The target was a potassium transporter from Halobacteriales, and the sequence used may be only one domain of it.

Target sequence: MTLRTRLEGALAGSSAPSLLVVTDSYVGSTLVADFESVADVGLVTDSERVAERAPDGVRTDVGDLTTPRTLAVGAEATVAVVALGRDRQALLVTQLLRTQFDVGAVVVLLDDPERHDVVDDVATHVVCGSSCLSGELGDALEQALPEPSESHS

Starting binder, a minibinder: MIKKRYLKIRSLLAADSEESFKEYVKEMNEFRKEFKKSGDPKLKEELKKFFQELVEAHRKKWKKD

Predicted complex (target, then binder):
Amino acid sequence: MTLRTRLEGALAGSSAPSLLVVTDSYVGSTLVADFESVADVGLVTDSERVAERAPDGVRTDVGDLTTPRTLAVGAEATVAVVALGRDRQALLVTQLLRTQFDVGAVVVLLDDPERHDVVDDVATHVVCGSSCLSGELGDALEQALPEPSESHS
Amino acid sequence: MIKKRYLKIRSLLAADSEESFKEYVKEMNEFRKEFKKSGDPKLKEELKKFFQELVEAHRKKWKKD
């Protein structure tokens, strides 16, 4: 069962929940494009380039991600994703979303794996971006390496 | 008690070590949990005020401008 199917199932029994993505990178704009057809998606970013990549059906706002006023556009979000390249900013945004805006489910992108244990209690879910990317690069490296020759023992 | 807790969190935020940052995150999360479960309106308003001050201090220390 895919994430898309699980999200669709969760949405079917209630008003369309909103997904808020707070991001400074194309990780966020890619994510909103993937989910725009199954949720009411909003995007908040500090980058006009990222905002430009958002599909037309996605509510998009550009501003300072660390201020409550900018985040207030997602105040009724059911779920949020915080995809920021700076862990300290991501943690601030997560605290704001969970406390001032009472968003109950927050997925946080974390860069430094050494911070995982302290962040895990703050967010509802944590994804370590450096670990994920390292794994994908390692897989690609294995595909790019020459096929081992049979050797004679 | 709340003020003492607030001052502890401010001192952790002011320090520049990774260990102080990790402890700051843990203490902020415990402060948030106490705020959410408080049923006393007067206590809740006081917790909200201190939480907002901590958020602003965090923002100012690591603001990207």

Both the structures and the binding outcomes described here were estimated by computation from modelled interfaces, and none has been measured.

The binder bearing K22R and M28V, both on its second helix, was predicted to underperform the running best, here the starting design, which was retained. Lys22 had hydrogen-bonded through its side chain to the backbone of the target's Glu114 and lain against Arg115 and Val118, while Met28 only grazed Gln95. The new complex was not modelled confidently, so its contacts cannot explain the loss. Arginine keeps the positive charge of lysine, so a change of charge at position 22 was not the cause.

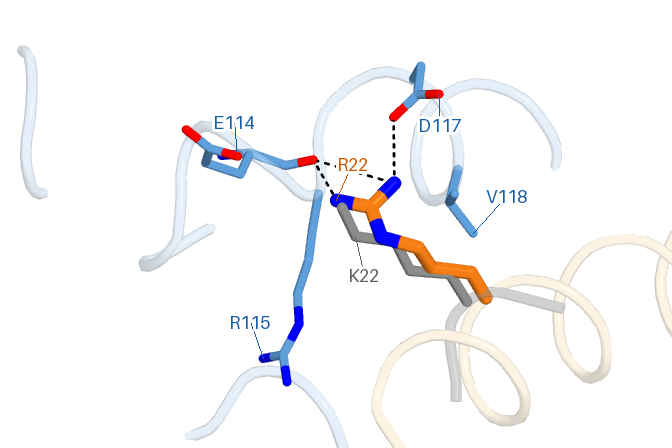
Close-up of K22R near target residues Glu114, Arg115, Asp117 and Val118, with the old side chain in gray, the new one in orange and the target's residues in blue. The close-ups each come from a single predicted structure, whose polar contacts are dashed; the description keeps to bonds found in a majority of the models.

For the variant carrying K22L and K33S, predicted affinity for the target fell relative to the running best, and the starting design stayed in place. Lys22 made the contacts just described, and Lys33, further along the same helix, formed a salt bridge with the target's Asp121. Neither leucine nor serine can carry a positive charge, so lost electrostatic attraction probably contributed, although the new pose was too uncertain to show it.

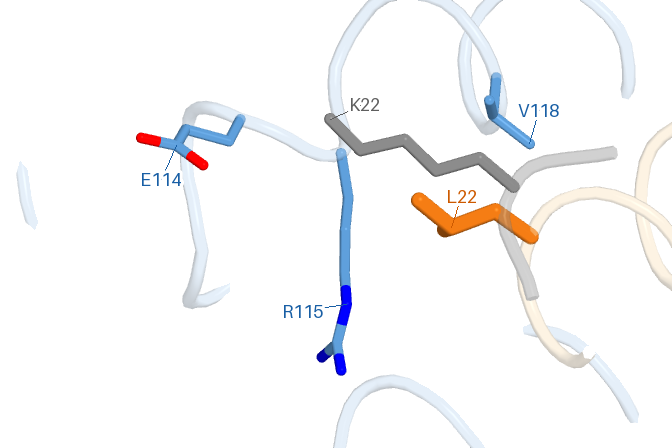
Close-up of K22L near target residues Glu114, Arg115 and Val118.

The variant combining E18W, R32H and V55K was predicted to bind the target far less tightly than the running best, and it was set aside. On helix 2, Glu18 had paired with the target's Arg88 and Arg115, though close to the like-charged Asp112, and Arg32 had lain against Arg98 and Thr99 despite the like charge of Arg98. On helix 3, Val55 had packed against Leu92 and Leu96. No reliable new pose emerged, but E18W removed a negative charge facing two arginines and V55K put a charge beside two leucines, either of which could plausibly be costly.

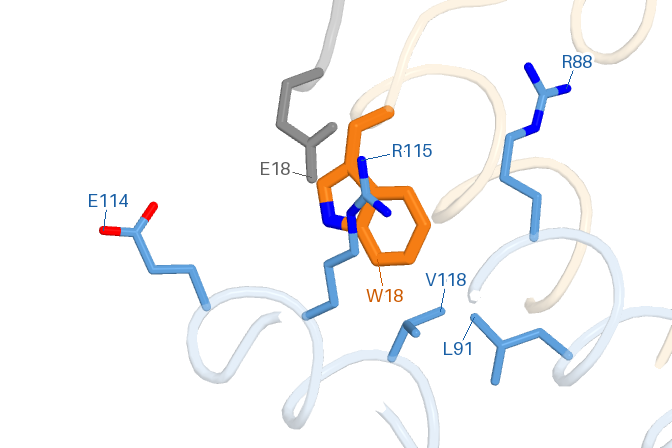
Close-up of E18W near target residues Arg88, Leu91, Glu114, Arg115 and Val118.

The binder bearing K33L, H58W and W62D was predicted to perform about like the running best, so the starting design was kept. Leu33 lost the salt bridge with Asp121. On helix 3, His58 had hydrogen-bonded through its side chain to the backbone of Arg88 and packed on Leu92; Trp58 packed on Arg88, Leu91 and Leu92 instead. Trp62 had packed on Arg88, whereas Asp62 formed a salt bridge with Arg86. Glu18 also lost its pairing with Arg88. The gains and losses may roughly have cancelled.

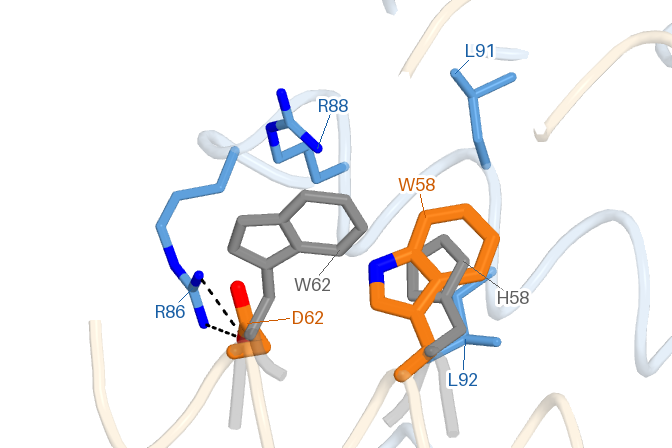
Close-up of H58W and W62D near target residues Arg86, Arg88, Leu91 and Leu92.

For the E18D, F21W and K26R variant, predicted affinity fell far below that of the running best, and the starting design remained the reference. All three positions lie on helix 2. Glu18 paired with Arg88 and Arg115, Phe21 packed on Arg88, Leu91 and Arg115, and Lys26 rested on Val118. The model gave no dependable view of the replacements. Since aspartate and arginine preserved the charges at their positions, the shorter acid or the bulkier tryptophan may have fitted poorly, but the mutations cannot be separated.

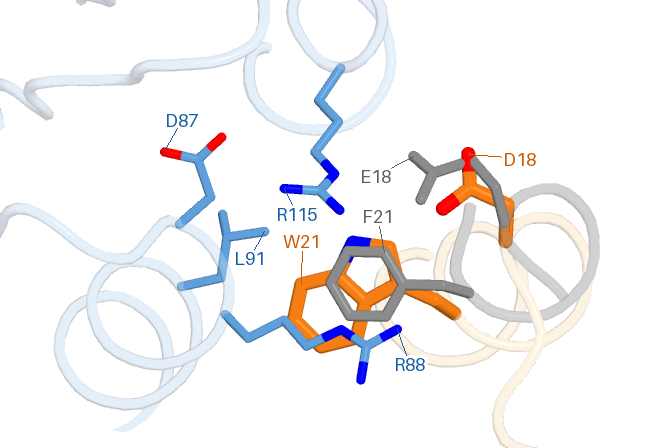
Close-up of F21W and E18D near target residues Asp87, Arg88, Leu91 and Arg115.

The W62F variant was predicted to bind the target about as tightly as the running best, and it was not carried forward. Trp62, near the end of helix 3, had packed on the target's Arg88, and Phe62 did the same. An aromatic ring of either size probably suffices beside this arginine.

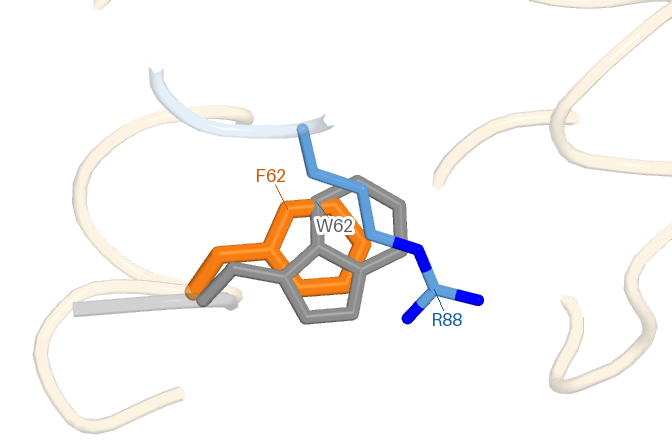
Close-up of W62F near target residue Arg88.

The binder bearing V55F was predicted to outperform the running best and replaced it. Val55, on helix 3, had touched Leu92 and Leu96. Phe55 kept both contacts and added Gln95, Thr99 and Gln100. Because this mutation was made alone, the predicted gain belongs to it, and the larger nonpolar surface of phenylalanine is the likely reason.

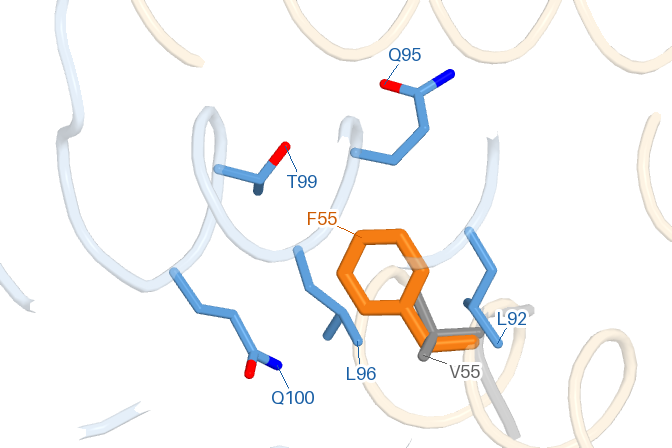
Close-up of V55F near target residues Leu92, Gln95, Leu96, Thr99 and Gln100.

For the variant with K26R, K63S and K64N, predicted affinity rose relative to the running best, and all three mutations were carried forward. Position 26 packed on Val118 before and after. Near the chain's end, residue 63 stayed at the margin of Gln89, while Asn64 lost the hydrogen bond that the backbone of Lys64 had made to Arg86. These contacts do not account for the improvement, nor do they show which mutation produced it.

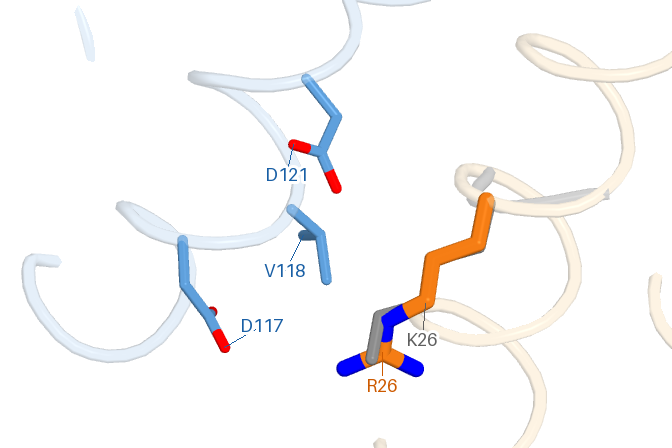
Close-up of K26R near target residues Asp117, Val118 and Asp121.

The variant pairing L47M with W62F was predicted to bind the target more tightly than the running best, and it took over that role. Residue 47, at the start of helix 3, had no steady contact with the target in either form. Phe62 packed on Arg88 as Trp62 had, and Val25 lost its contact with Leu91. W62F alone had been neutral in the starting design, so L47M or the altered background may have mattered, but the contacts leave the gain unexplained.

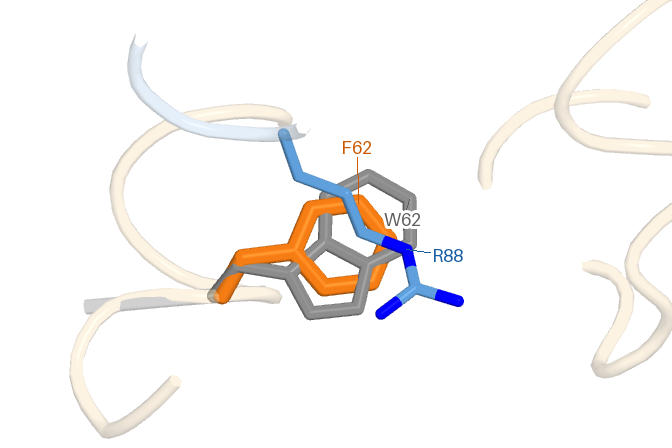
Close-up of W62F near target residue Arg88 in the later background.

The binder bearing E18D and F55T was predicted to underperform the running best, which was kept. Asp18 held its salt bridge with Arg115 but lost the one with Arg88. Thr55 still met Leu92 and Leu96 but no longer Gln95 or Thr99, while Phe35 gained a contact with Thr99 and Phe51 one with Gln95. The shorter acid and the smaller residue 55 both reduced contact, which may explain the loss without showing which mattered more.

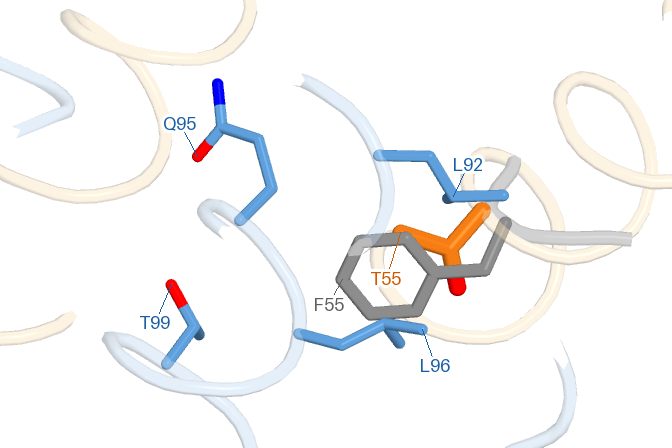
Close-up of F55T near target residues Leu92, Gln95, Leu96 and Thr99.

For the F21I and D65T variant, predicted affinity fell far below the running best, and neither mutation was retained. Phe21 had packed on Arg88 and Leu91. Asp65, the last residue of the binder, had paired with Arg88 through its charge and hydrogen-bonded to Arg86 through its backbone. The new pose was unclear, but the mutations removed an aromatic ring and a negative charge from the neighborhood of Arg88, a plausible source of the loss.

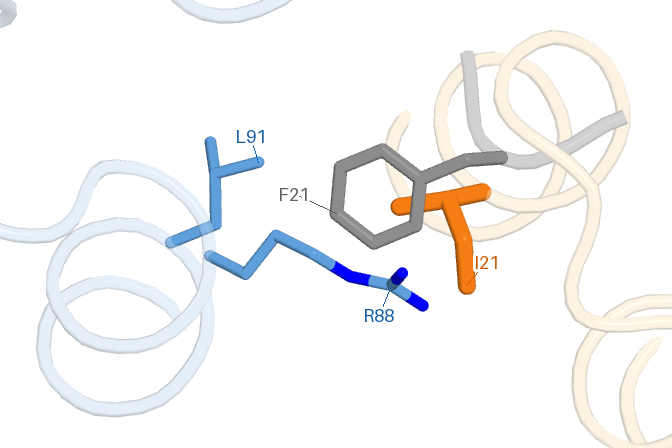
Close-up of F21I near target residues Arg88 and Leu91.

The variant with K22R and K48M was predicted to bind the target more tightly than the running best, and it became the new reference. Arg22 reproduced the contacts of Lys22: a side-chain hydrogen bond to the backbone of Glu114, a salt bridge with Asp117 and packing on Val118. Lys48, on helix 3, had made no steady contact, whereas Met48 packed on Thr99 and Gln100. Val25 also reached Leu91, and Phe35 reached Thr99. The added contact from the uncharged methionine may have helped, though K48M was not tested alone.

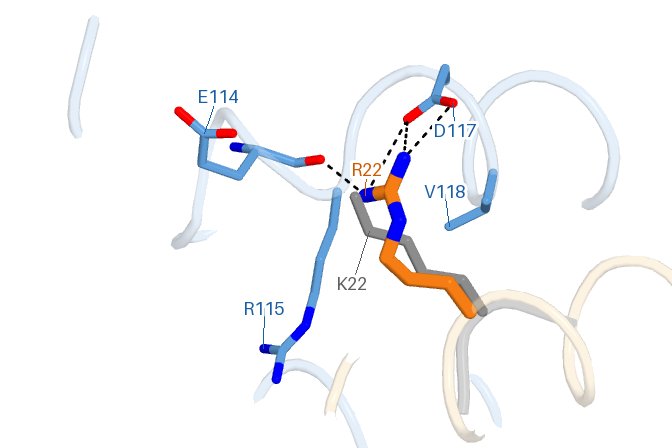
Close-up of K22R near target residues Glu114, Arg115, Asp117 and Val118 in the later background.

The binder bearing E30R, R59Q and D65Q was predicted to underperform the running best, which stood. Residue 30 made no steady contact in either form. Arg59, on helix 3, had formed a salt bridge with Asp64 and packed on Thr66 and Leu92; Gln59 kept only Thr66, adding a hydrogen bond to it. Residue 65 went from a marginal approach to Arg86 to a backbone hydrogen bond with it. Losing the charge pairing at position 59 is the most visible possible cause.

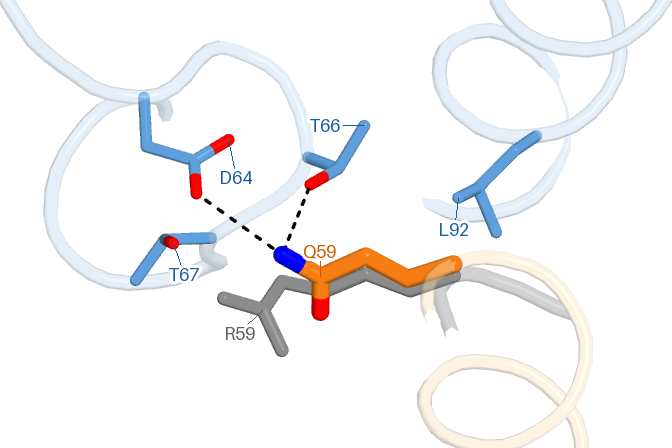
Close-up of R59Q near target residues Asp64, Thr66, Thr67 and Leu92.

For the E18A, F35Q and F51Y variant, predicted affinity fell far below the running best, and the mutations were dropped. Ala18 lost both salt bridges, with Arg88 and Arg115, and touched Glu114 instead. Gln35 lost the packing of Phe35 on Thr99. Tyr51 hydrogen-bonded to Thr99 and packed on Gln95, Leu96 and Gln100, where Phe51 had met only Thr99. The whole binder shifted, bringing Leu13 and Asp16 to Arg88 but costing Asn29, Arg26 and Arg32 contacts. Losing the charge at position 18 may have weakened its hold on the arginines.

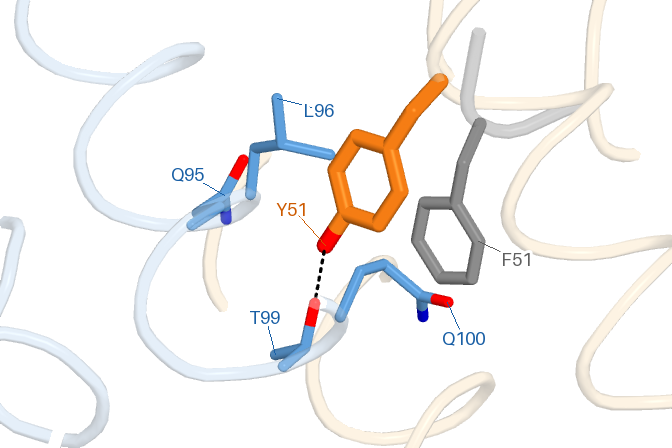
Close-up of F51Y, with the old binder laid onto the new pose, near target residues Gln95, Leu96, Thr99 and Gln100.

The variant with F51R and F55Y was predicted to bind the target less tightly than the running best, and it was not adopted. Arg51 still packed on Thr99. Tyr55 kept Leu92, Gln95 and Leu96 and exchanged packing on Thr99 for a hydrogen bond. Elsewhere, new hydrogen bonds from Arg32, Gln52 and Phe62 accompanied the loss of Lys36's salt bridge with Asp102 and of packing by Arg32 and Phe35. Replacing a nonpolar ring with a charged chain at position 51 may have been unfavorable, but the effects cannot be divided.

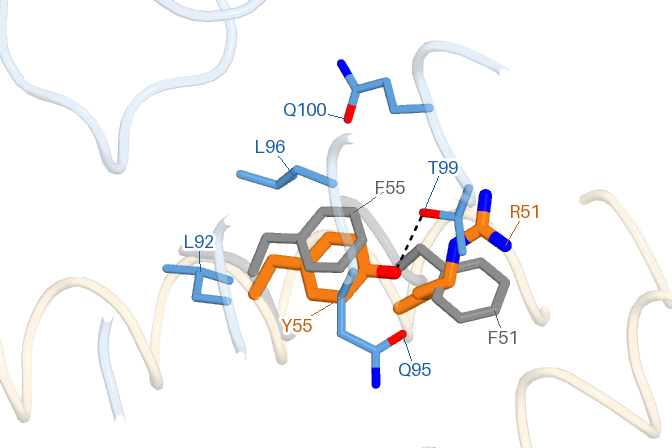
Close-up of F55Y and F51R near target residues Leu92, Gln95, Leu96, Thr99 and Gln100.

The binder bearing H58Y was predicted to underperform the running best, and His58 was kept. Tyr58 preserved the side-chain hydrogen bond to the backbone of Arg88 and the packing on Leu92, and added packing on Arg88. Phe21 gained Arg115, while Val25 lost Leu91. The local contacts looked no poorer, so they do not explain the result; the larger side chain may simply have fitted less well.

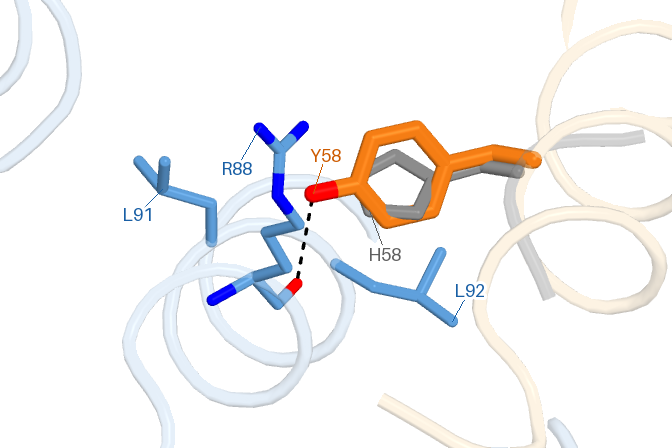
Close-up of H58Y near target residues Arg88, Leu91 and Leu92.

For the K33R variant, predicted affinity stayed about level with the running best, and the mutation was not carried forward. Lys33 no longer had a steady contact in this background, and Arg33 came only marginally near Asp121. Asn29 and Arg32 exchanged some contacts around it. With the charge unchanged and little contact at stake, a neutral result is unsurprising.

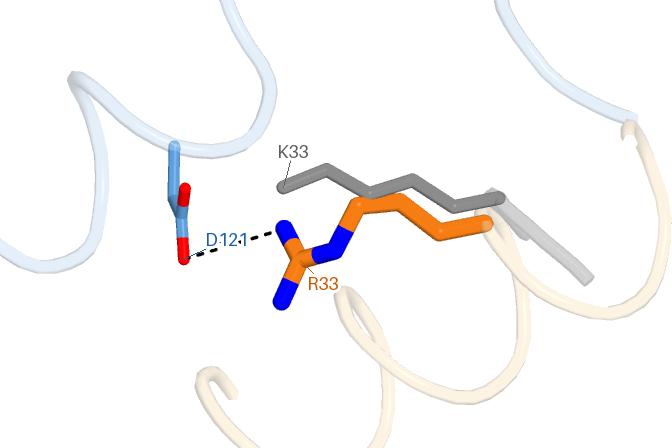
Close-up of K33R near target residue Asp121.

The variant combining R22Q, K36R and F55T was predicted to bind the target more tightly than the running best, which it replaced. Gln22 kept only Val118, losing the links to Glu114 and Asp117. Thr55 kept Leu92 and Leu96 but gave up Gln95 and Thr99. Arg36, on helix 2, retained the salt bridge of Lys36 with Asp102, packed on Thr99 and Asp102, and added side-chain hydrogen bonds to the backbone of Arg98 and Thr99. Tyr24, Met28 and Phe51 all gained Gln95, while Phe35 lost Thr99. The broader contacts of Arg36 may have outweighed the losses, but no single mutation can be credited.

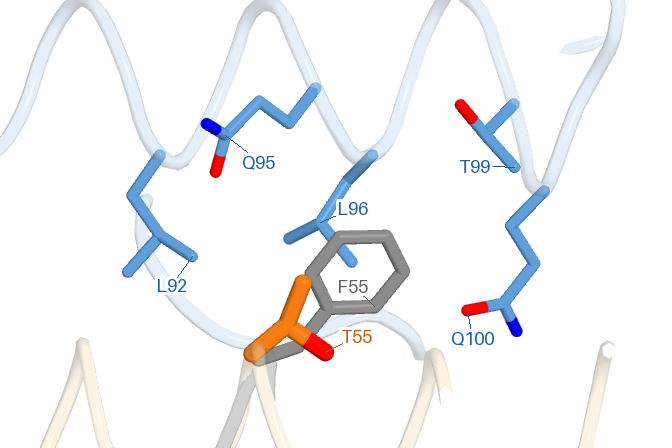
Close-up of F55T near target residues Leu92, Gln95, Leu96, Thr99 and Gln100 in the later background.

The binder bearing F51W, T55V and F62H was predicted to fall far short of the running best, which was left unchanged. Phe51 had packed on Gln95, Leu96 and Thr99, Thr55 on Leu92 and Leu96, and Phe62 on Arg88. No trustworthy pose was obtained for the replacements. The bulkier tryptophan may have crowded its surroundings, but the three mutations cannot be told apart.

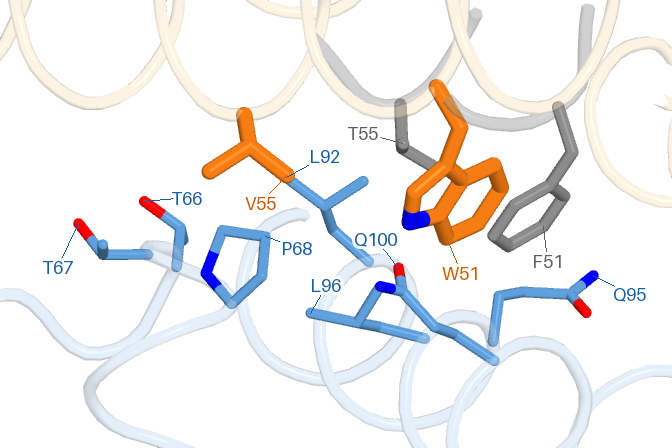
Close-up of F51W and T55V near target residues Thr66, Thr67, Pro68, Leu92, Gln95, Leu96 and Gln100.

The best design overall was therefore the one that had gained R22Q, K36R and F55T, predicted to bind far better than the starting binder.

Best binder: MIKKRYLKIRSLLAADSEESFQEYVREMNEFRKEFRKSGDPKLKEEMMKFFQELTEAHRKKFSND

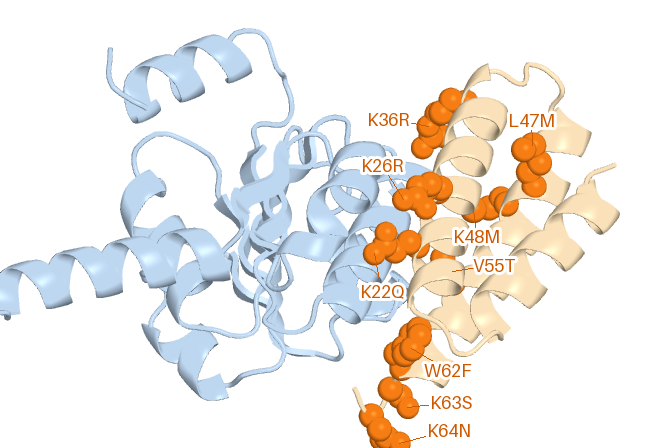
The whole complex, with the target in pale blue, the binder in pale orange and the side chains that differ from the start shown as orange spheres.

Taken together, the predictions favor a binder that lays two helices along the target's Arg88 to Thr99 stretch and reaches Val118 and Asp121. Position 55 should suit Leu92 and Leu96: phenylalanine improved on valine when tested alone, and threonine served in one successful combination but not in another. Lysine there appeared only in a failing set. At position 62, phenylalanine matched tryptophan beside Arg88, so an aromatic ring is a sound choice. Histidine is favored at position 58, since tyrosine alone was worse.

Other lessons are less certain because mutations came together. Glutamate at position 18, facing Arg115 and sometimes Arg88, and phenylalanine at positions 21 and 51 were never replaced in a set that improved the prediction, so they are best left alone. Arginine at position 59 also seems worth keeping. Arginine at position 36, near Asp102, and methionine at position 48, near Thr99 and Gln100, arrived with gains and are reasonable choices. Position 22 accepted arginine and later glutamine in improving sets, although arginine and leucine also appeared in losing ones. Position 33 tolerated arginine, so it offers little to optimize. The predictions advise most caution about removing the acid at position 18 or disturbing several packed positions at once.